User: What is the target, and where does the nanobody sit on it?

Target: MFRRRTKSVDGPVTEEYLRDWLTDQLAARLDLPVPEIDPDKDFESYGMDSRAGMQISGKLEKLLERRLSPAILYEHHSINELVDHLMNGGDDNG

Starting nanobody: DVQLVESGGGLVQPGGSLRLSCAASGDLSGVYSMGWYRQAPGKQRELVATIRLSGVTEYADSVKGRFTISRDNAKNTVYLQMNSLRPEDTAVYYCNALLIEPGLYLKDYWGQGTLVTVSS

Folding the sequences together gives this model.
């Protein structure tokens, strides 16, 4: 589904925007092209170091306005699992 | 808050080139994309080009092959290289930043615009 490109999109974030944002964060931190980011692949399978994980979780805490487990990316193994948790899974303080 | 300052607009002959710049300042930690829109007199504002954090780009059909968007993350600056300019490219060009902000809220930010005139 294409997002509209001619107008403002102010409003609550959708899963698609958050998924894209996480994809872009992962691609940037791992220095990988976006096509190499599979939203169902485990974060651990990318060989992601703890620094990249902490950077992503720190940005998520800011967006959610609440604290997260430092291990959130290991507790929810993929982009899709994490997005589902954050958007549909309720409160999780660690 | 996010502020966007455009520069680089001007008068150019058909077939000429211009490079627009947009410097972003403020809290950009939630940035999803930056891009350029344009509005010609009597027309609706339209998308020209966007670039996501990852470098994924998108272009309006009318500018593909002539315009190139790029980003310098270290400077929080996005550029639009405009080549082979035509009179129909005449418009005010606006920088845009789309962020995911605290509270999981999508928010557009806009610059004040820079005028591009393509005329003989």
């Amino acid at each position: 589904m294409f997002r509209r490109r001619t107008k403002s999109v102010d409003g609550p974030v959708t899963e698609e925007y958050l998924r894209d944002w996480l994809t872009d964060q992962l691609a940037a931190r791992l220095d990988l092209p976006v096509p190499e980011i599979d939203p169902d692949k485990d974060f651990e399978s990318y060989g992601m170091d703890s620094r990249a994980g902490m950077q992503i979780s720190g940005k998520l805490e800011k967006l959610l306005e609440r604290r997260l487990s430092p291990a959130i990316l290991y507790e929810h193994h993929s982009i899709n699992e994490l997005v589902d948790h954050l958007m549909n899974g309720g409160d999780d303080n660690g | 808050d996010v502020q966007l300052v455009e520069s680089g607009g001007g008068l150019v002959q058909p077939g000429g080139s211009l490079r627009l710049s947009c410097a972003a300042s403020g809290d950009l930690s939630g940035v999803y994309s930056m891009g350029w829109y344009r509005q010609a007199p009597g027309k609706q504002r339209e998308l020209v080009a966007t670039i996501r954090l990852s470098g994924v780009t998108e272009y309006a059909d009318s500018v593909k092959g002539r315009f190139t968007i790029s980003r310098d993350n270290a400077k929080n600056t996005v550029y639009l290289q405009m080549n082979s300019l035509r009179p129909e490219d005449t418009a005010v060009y606006y920088c845009n930043a789309l962020l995911i902000e605290p509270g999981l809220y999508l928010k557009d930010y806009w610059g004040q615009g820079t005028l591009v005139t393509v005329s003989s």

Advisor: The target is a carrier domain-containing protein from Amycolatopsis, possibly just one domain of it. The site combines a helical surface, including target Y17, W21, D24 and L63, with a loop running through target S8 to V13. Every structure and outcome here is computed, and none comes from a binding measurement. Nanobody numbering is sequential, and the template is the best design so far.

User: What happens with S to T at position 29 and L to H at position 106?

Advisor: Predicted affinity decreases. In CDR1, T29 settles against target K59 and K62. In CDR3, H106 keeps the leucine's contacts and adds a hydrogen bond to the target's V9 backbone, but binder K107 loses its salt bridge to target D10. Histidine may disturb the loop pairing, though neither mutation is isolated.

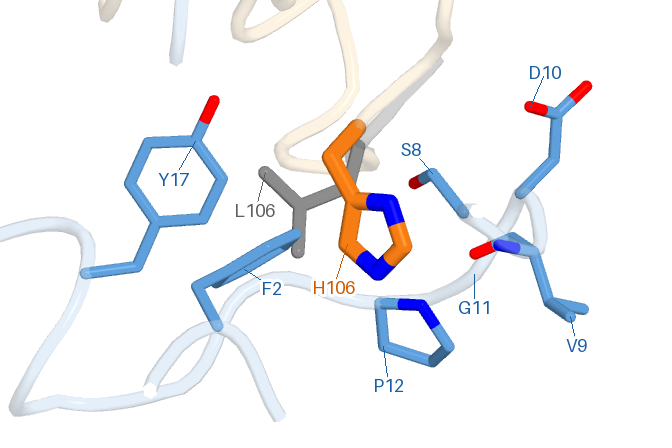
L to H at position 106 near target G11 and Y17, with the old side chain gray, the new one orange and target residues blue. Only one of the repeated predictions is pictured each time, with dashes for its possible hydrogen bonds; the text goes by what most predictions agree on, which may be fewer bonds.

User: And Y to G at position 32 with D to N at position 108?

Advisor: The predicted effect is positive, and this mutant becomes the template. G32 gives up the tyrosine's packing on target Y17 and D20 and its hydrogen bond to D20. In CDR3, D108 sits near the like charge of target D10, whereas neutral N108 hydrogen-bonds to that residue. Relieving repulsion plausibly helps, but the mutations share the result.

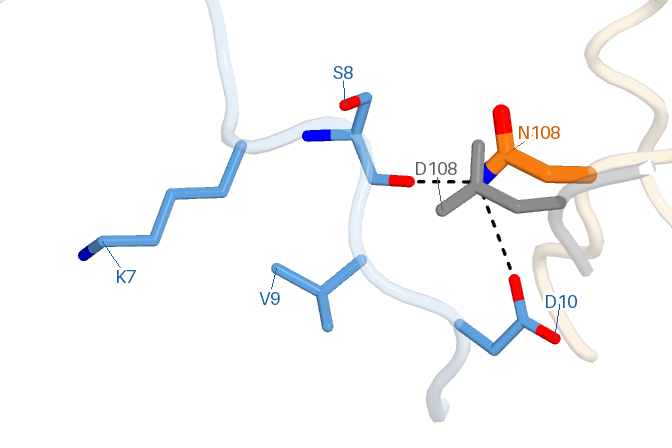
D to N at position 108, with target S8 and D10.

User: What about G to S at position 30?

Advisor: This is predicted to boost binding and is carried forward. S30 keeps the backbone hydrogen bond to target W21 and adds packing on target L63, while binder S29 gains a backbone bond to target K59. A small side chain may seat CDR1 more snugly.

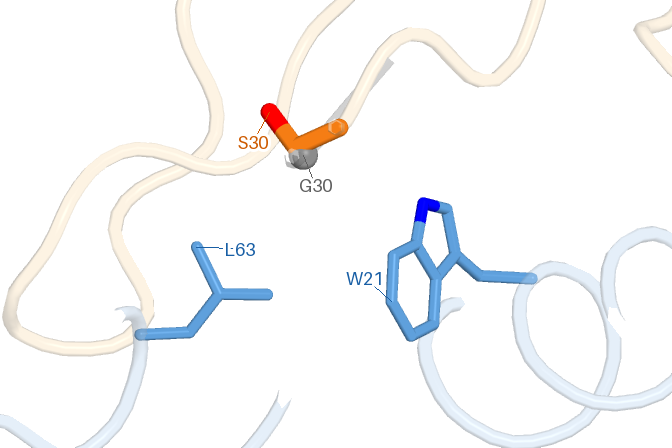
G to S at position 30, with target W21 and L63.

User: How about L to F at position 98 and L to M at position 106?

Advisor: Computed binding goes down. Both CDR3 residues stay on target Y17, with F98 also reaching target S8 and M106 target V13. However, binder S30 leaves target L63 and binder Y37 leaves target S8, so the larger or longer side chains may displace other contacts.

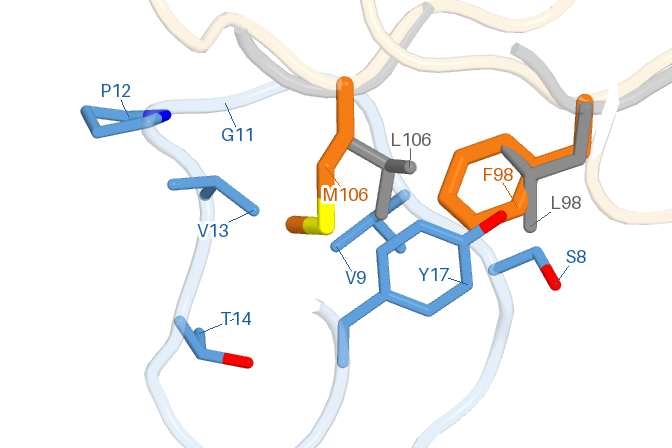
L to F at position 98 and L to M at position 106, with target S8, V13 and Y17.

User: Next, G to L at position 32 with L to V at position 99?

Advisor: The mutant is expected to be a weaker binder. L32 rests on target Y17 and W21, which glycine only grazes, but the pose shifts and binder S29 and S30 lose their backbone hydrogen bonds. CDR3 position 99 has no lasting target contact with either residue.

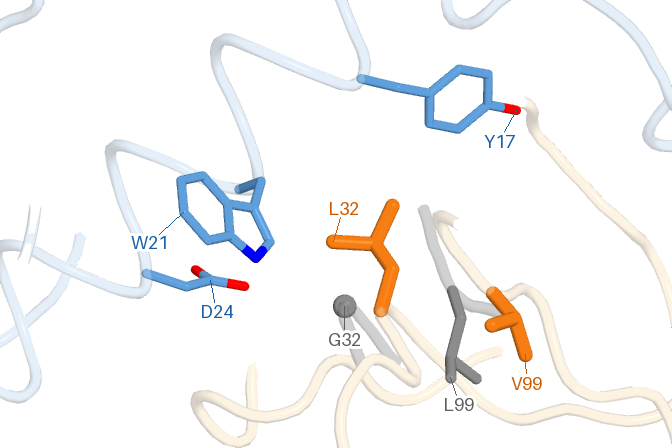
G to L at position 32 and L to V at position 99, with target Y17 and W21.

User: What do S to T at position 54 and N to E at position 108 do?

Advisor: Their predicted effect is negative. In CDR2, T54 gains target V34 but drops the serine's hydrogen bond to target D24. E108 forms a salt bridge with target R5, yet brings negative charge back beside target D10, a likely cost.

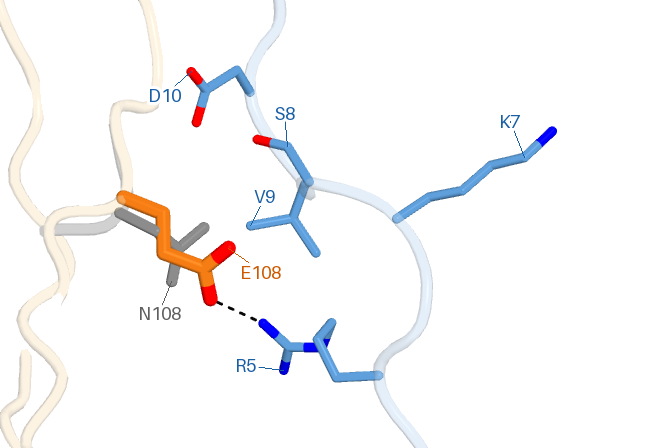
N to E at position 108, with target R5 and D10.

User: And K to T at position 107?

Advisor: Predicted affinity decreases. This template's lysine only brushes target D10, and threonine contacts target K7 instead. Binder N108 loses its bond to the target's S8 backbone, and binder Y105 leaves target D10. Positive charge may suit this acidic spot even without a steady salt bridge.

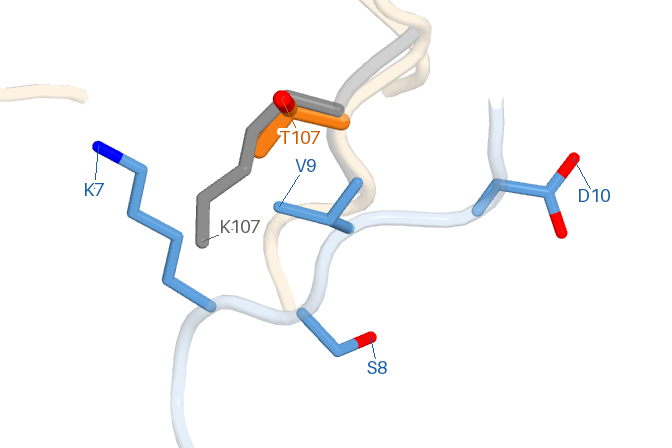
K to T at position 107, with target K7 and D10.

User: What about G to L at position 32 alone?

Advisor: Computed binding goes down sharply. Leucine again meets target Y17 and W21, and binder R52 gains a salt bridge to target D20, but binder S29 and S30 lose their hold. Leucine apparently fails to repay the CDR1 contacts it displaces.

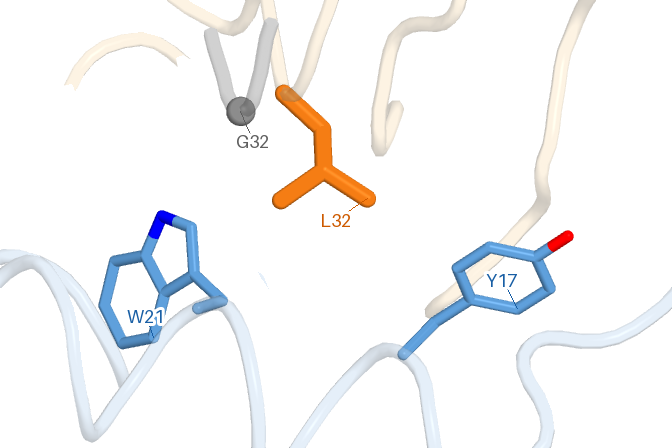
G to L at position 32, with target Y17 and W21.

User: And L to T at position 53 with L to N at position 106?

Advisor: This is expected to be a far weaker binder, and no reliable pose emerges. In the template, CDR2's L53 lies against target D24, Q25 and A28, and L106 against target Y17. Smaller polar residues probably sacrifice that packing, but their new contacts are unknown.

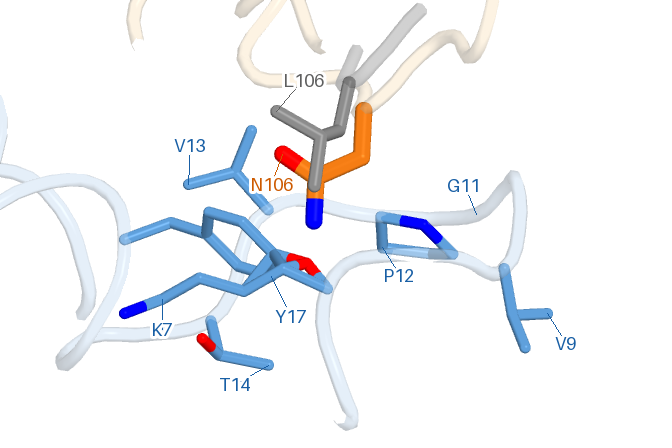
L to N at position 106, with target G11, V13 and Y17.

User: How do G to F at position 32 and S to P at position 54 fare?

Advisor: Predicted affinity increases, making this the template. The pose shifts, and F32 lies against target Y17, D20 and W21. P54 trades the hydrogen bond to target D24 for contact with target V34. The gains and losses elsewhere match those with L32, so an aromatic ring may fit this aromatic patch better, although proline could contribute.

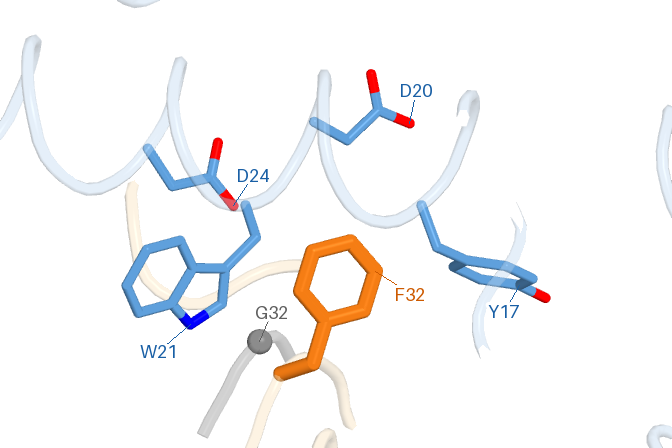
G to F at position 32, with target Y17, D20 and W21.

User: Then F to L at position 32 with P to A at position 102?

Advisor: The predicted effect is strongly negative. L32 loses target W21, and binder P54 leaves target D24. In CDR3, A102 touches target E65 just as proline does, so any cost there might come from a looser loop.

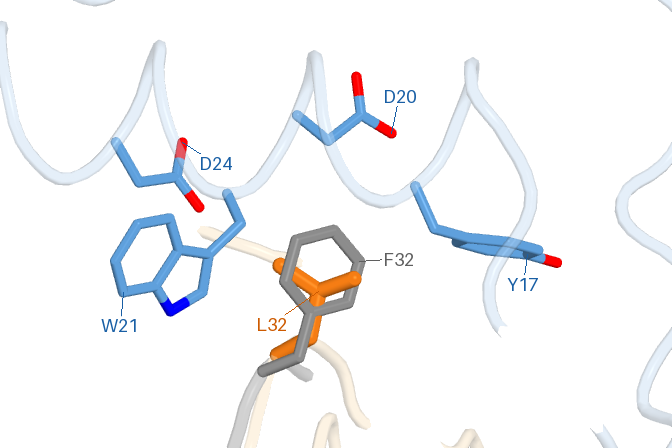
F to L at position 32, with target Y17, D20 and W21.

User: And F to L at position 32 by itself?

Advisor: It is predicted to diminish binding. Leucine keeps target Y17 and D20 but misses W21, and binder P54 again leaves target D24. This isolates the advantage of phenylalanine over leucine, plausibly its broad, flat surface.

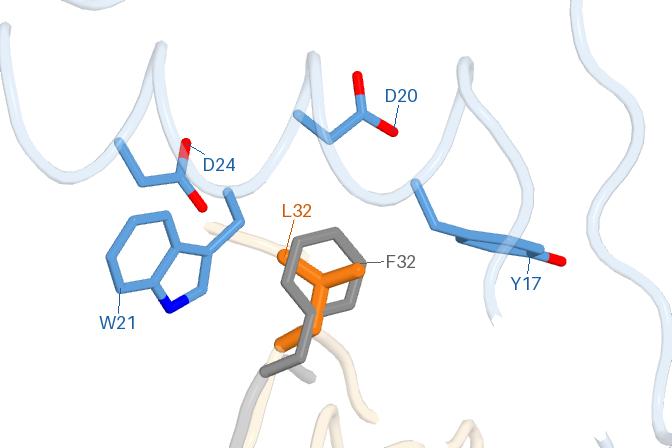
F to L at position 32, with target Y17, D20 and W21.

User: What about F to L at position 32 with P to K at position 54?

Advisor: Predicted affinity decreases steeply. Here L32 retains all of the ring's partners, and K54 adds target A27 and A28 without forming a salt bridge to target D24. The contacts do not explain the drop.

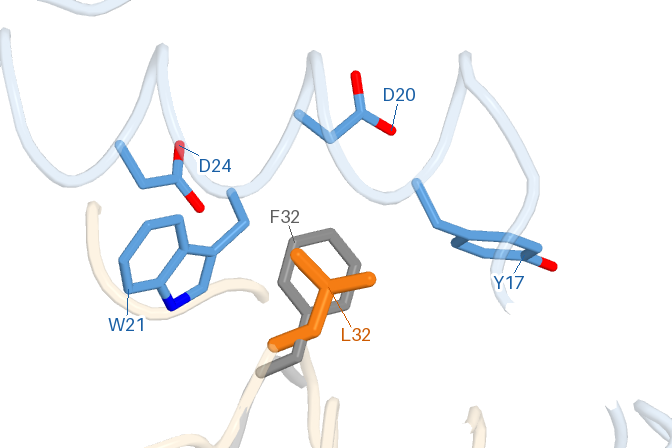
F to L at position 32, with target Y17, W21 and D24.

User: And Y to N at position 59 with P to R at position 102?

Advisor: Computed binding goes down. R102 keeps contact with target E65 and adds a salt bridge to it, while CDR2 position 59 has no persistent target contact before or after. Losing proline's rigidity or tyrosine's support within the nanobody might outweigh the new charge pair.

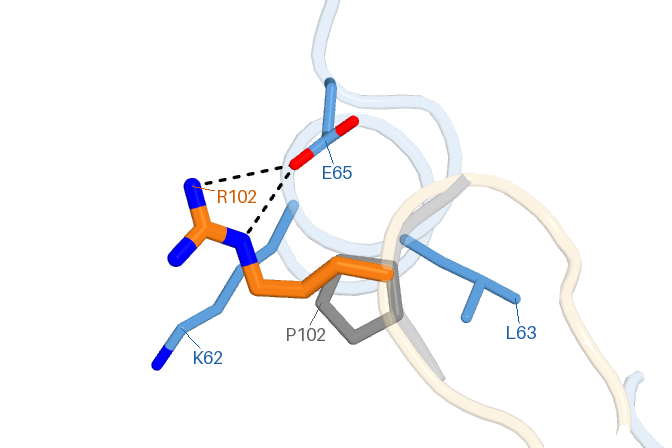
P to R at position 102, with target L63 and E65.

User: What does I to Y at position 100 do?

Advisor: It is predicted to diminish binding greatly. This CDR3 isoleucine nestles against target W21 and L63. Tyrosine also reaches target V13 and Y17 and hydrogen-bonds to the target backbone, but binder F32 loses target W21 and binder P54 loses target D24. The bulky ring probably crowds a space suited to isoleucine.

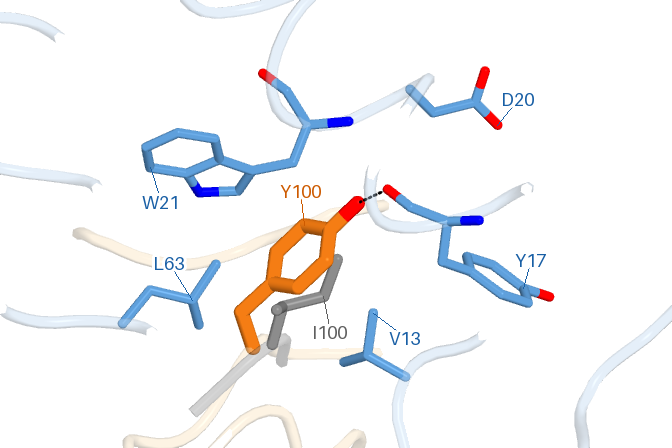
I to Y at position 100, with target Y17, W21 and L63.

User: How about S to A at position 33 with P to S at position 54?

Advisor: Predicted affinity is essentially unchanged, and the template stays. CDR1 position 33 makes no steady contact either way. S54 recovers the hydrogen bond to target D24 and gives up target V34, apparently an even trade. That suggests F32 matters more than P54.

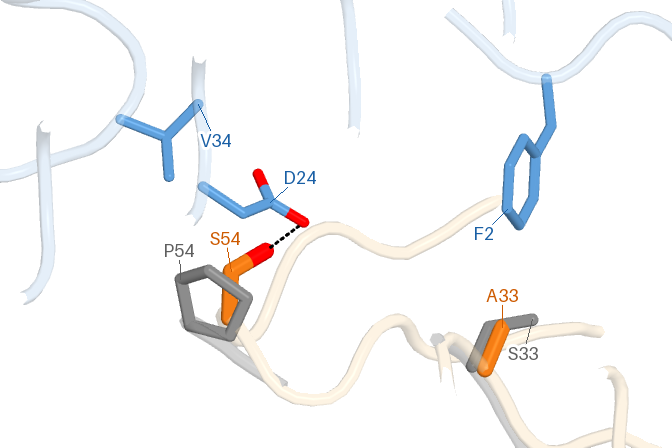
P to S at position 54 and S to A at position 33, with target D24 and V34.

User: And F to K at position 32 with L to T at position 106?

Advisor: Computed binding goes down a long way, with no dependable pose. F32 and L106 both cover target Y17 in the template, so charged and polar replacements probably strip hydrophobic packing there. Their separate effects are unknown.

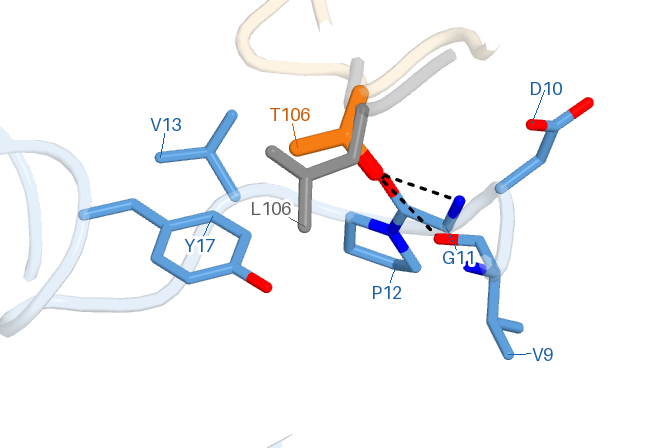
L to T at position 106, with target V13 and Y17.

User: What about F to L at position 32 with N to S at position 108?

Advisor: The mutant is expected to be a much weaker binder. L32 keeps the ring's partners here. S108 still hydrogen-bonds to target D10 but loses target S8, perhaps because it is too short, which may add to the cost of leucine.

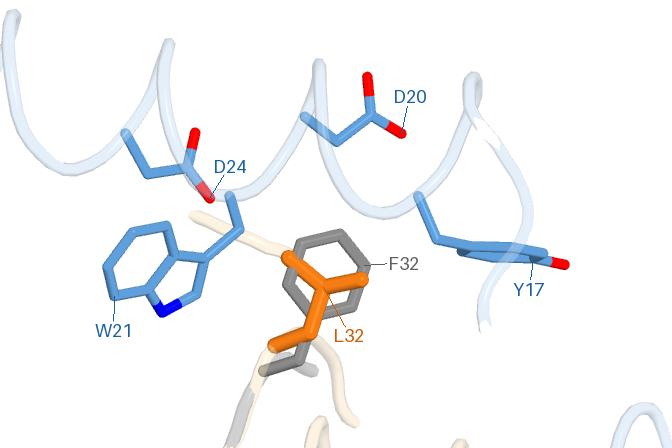
F to L at position 32, with target Y17, D20 and W21.

User: Which design is best overall?

Advisor: It carries G to S at position 30, Y to F at position 32, S to P at position 54 and D to N at position 108. It is expected to be a much stronger binder than the start, with a confidently modelled interface.

Final nanobody: DVQLVESGGGLVQPGGSLRLSCAASGDLSSVFSMGWYRQAPGKQRELVATIRLPGVTEYADSVKGRFTISRDNAKNTVYLQMNSLRPEDTAVYYCNALLIEPGLYLKNYWGQGTLVTVSS

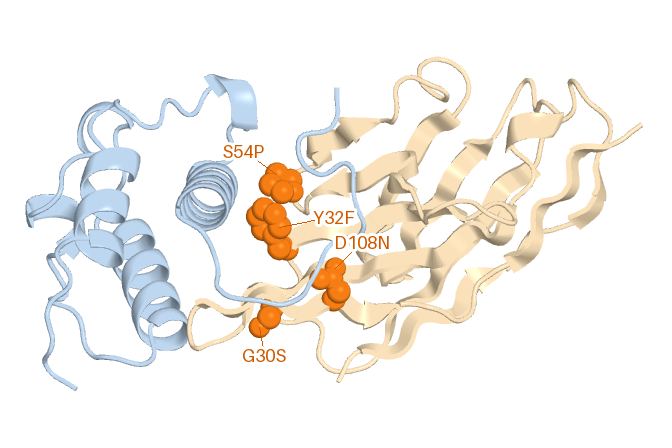
The final complex, with the target pale blue, the binder pale orange and side chains that differ from the start as orange spheres.

User: What does this target want from a binder?

Advisor: The predictions favor hydrophobic cover around target Y17 and W21, with an aromatic F at binder position 32, a compact I at 100, and L at 98 and 106. Binder G103, L104 and L106 anchor CDR3 through backbone hydrogen bonds to target L63, V13 and G11.

Acidic sites suit positive or neutral partners: binder R52 against target D20 and D24, and binder K107 and N108 against target D10. Position 54 accepts P or S, while S30 helps in the earlier pose but loses its contacts in the final one.

The predictions argue against L at binder position 32, Y at 100 and T at 107. From paired mutations, they also caution against acids at 108, polar residues at 106 and replacing P102. Extra contacts alone do not ensure stronger predicted binding, especially when they displace existing ones.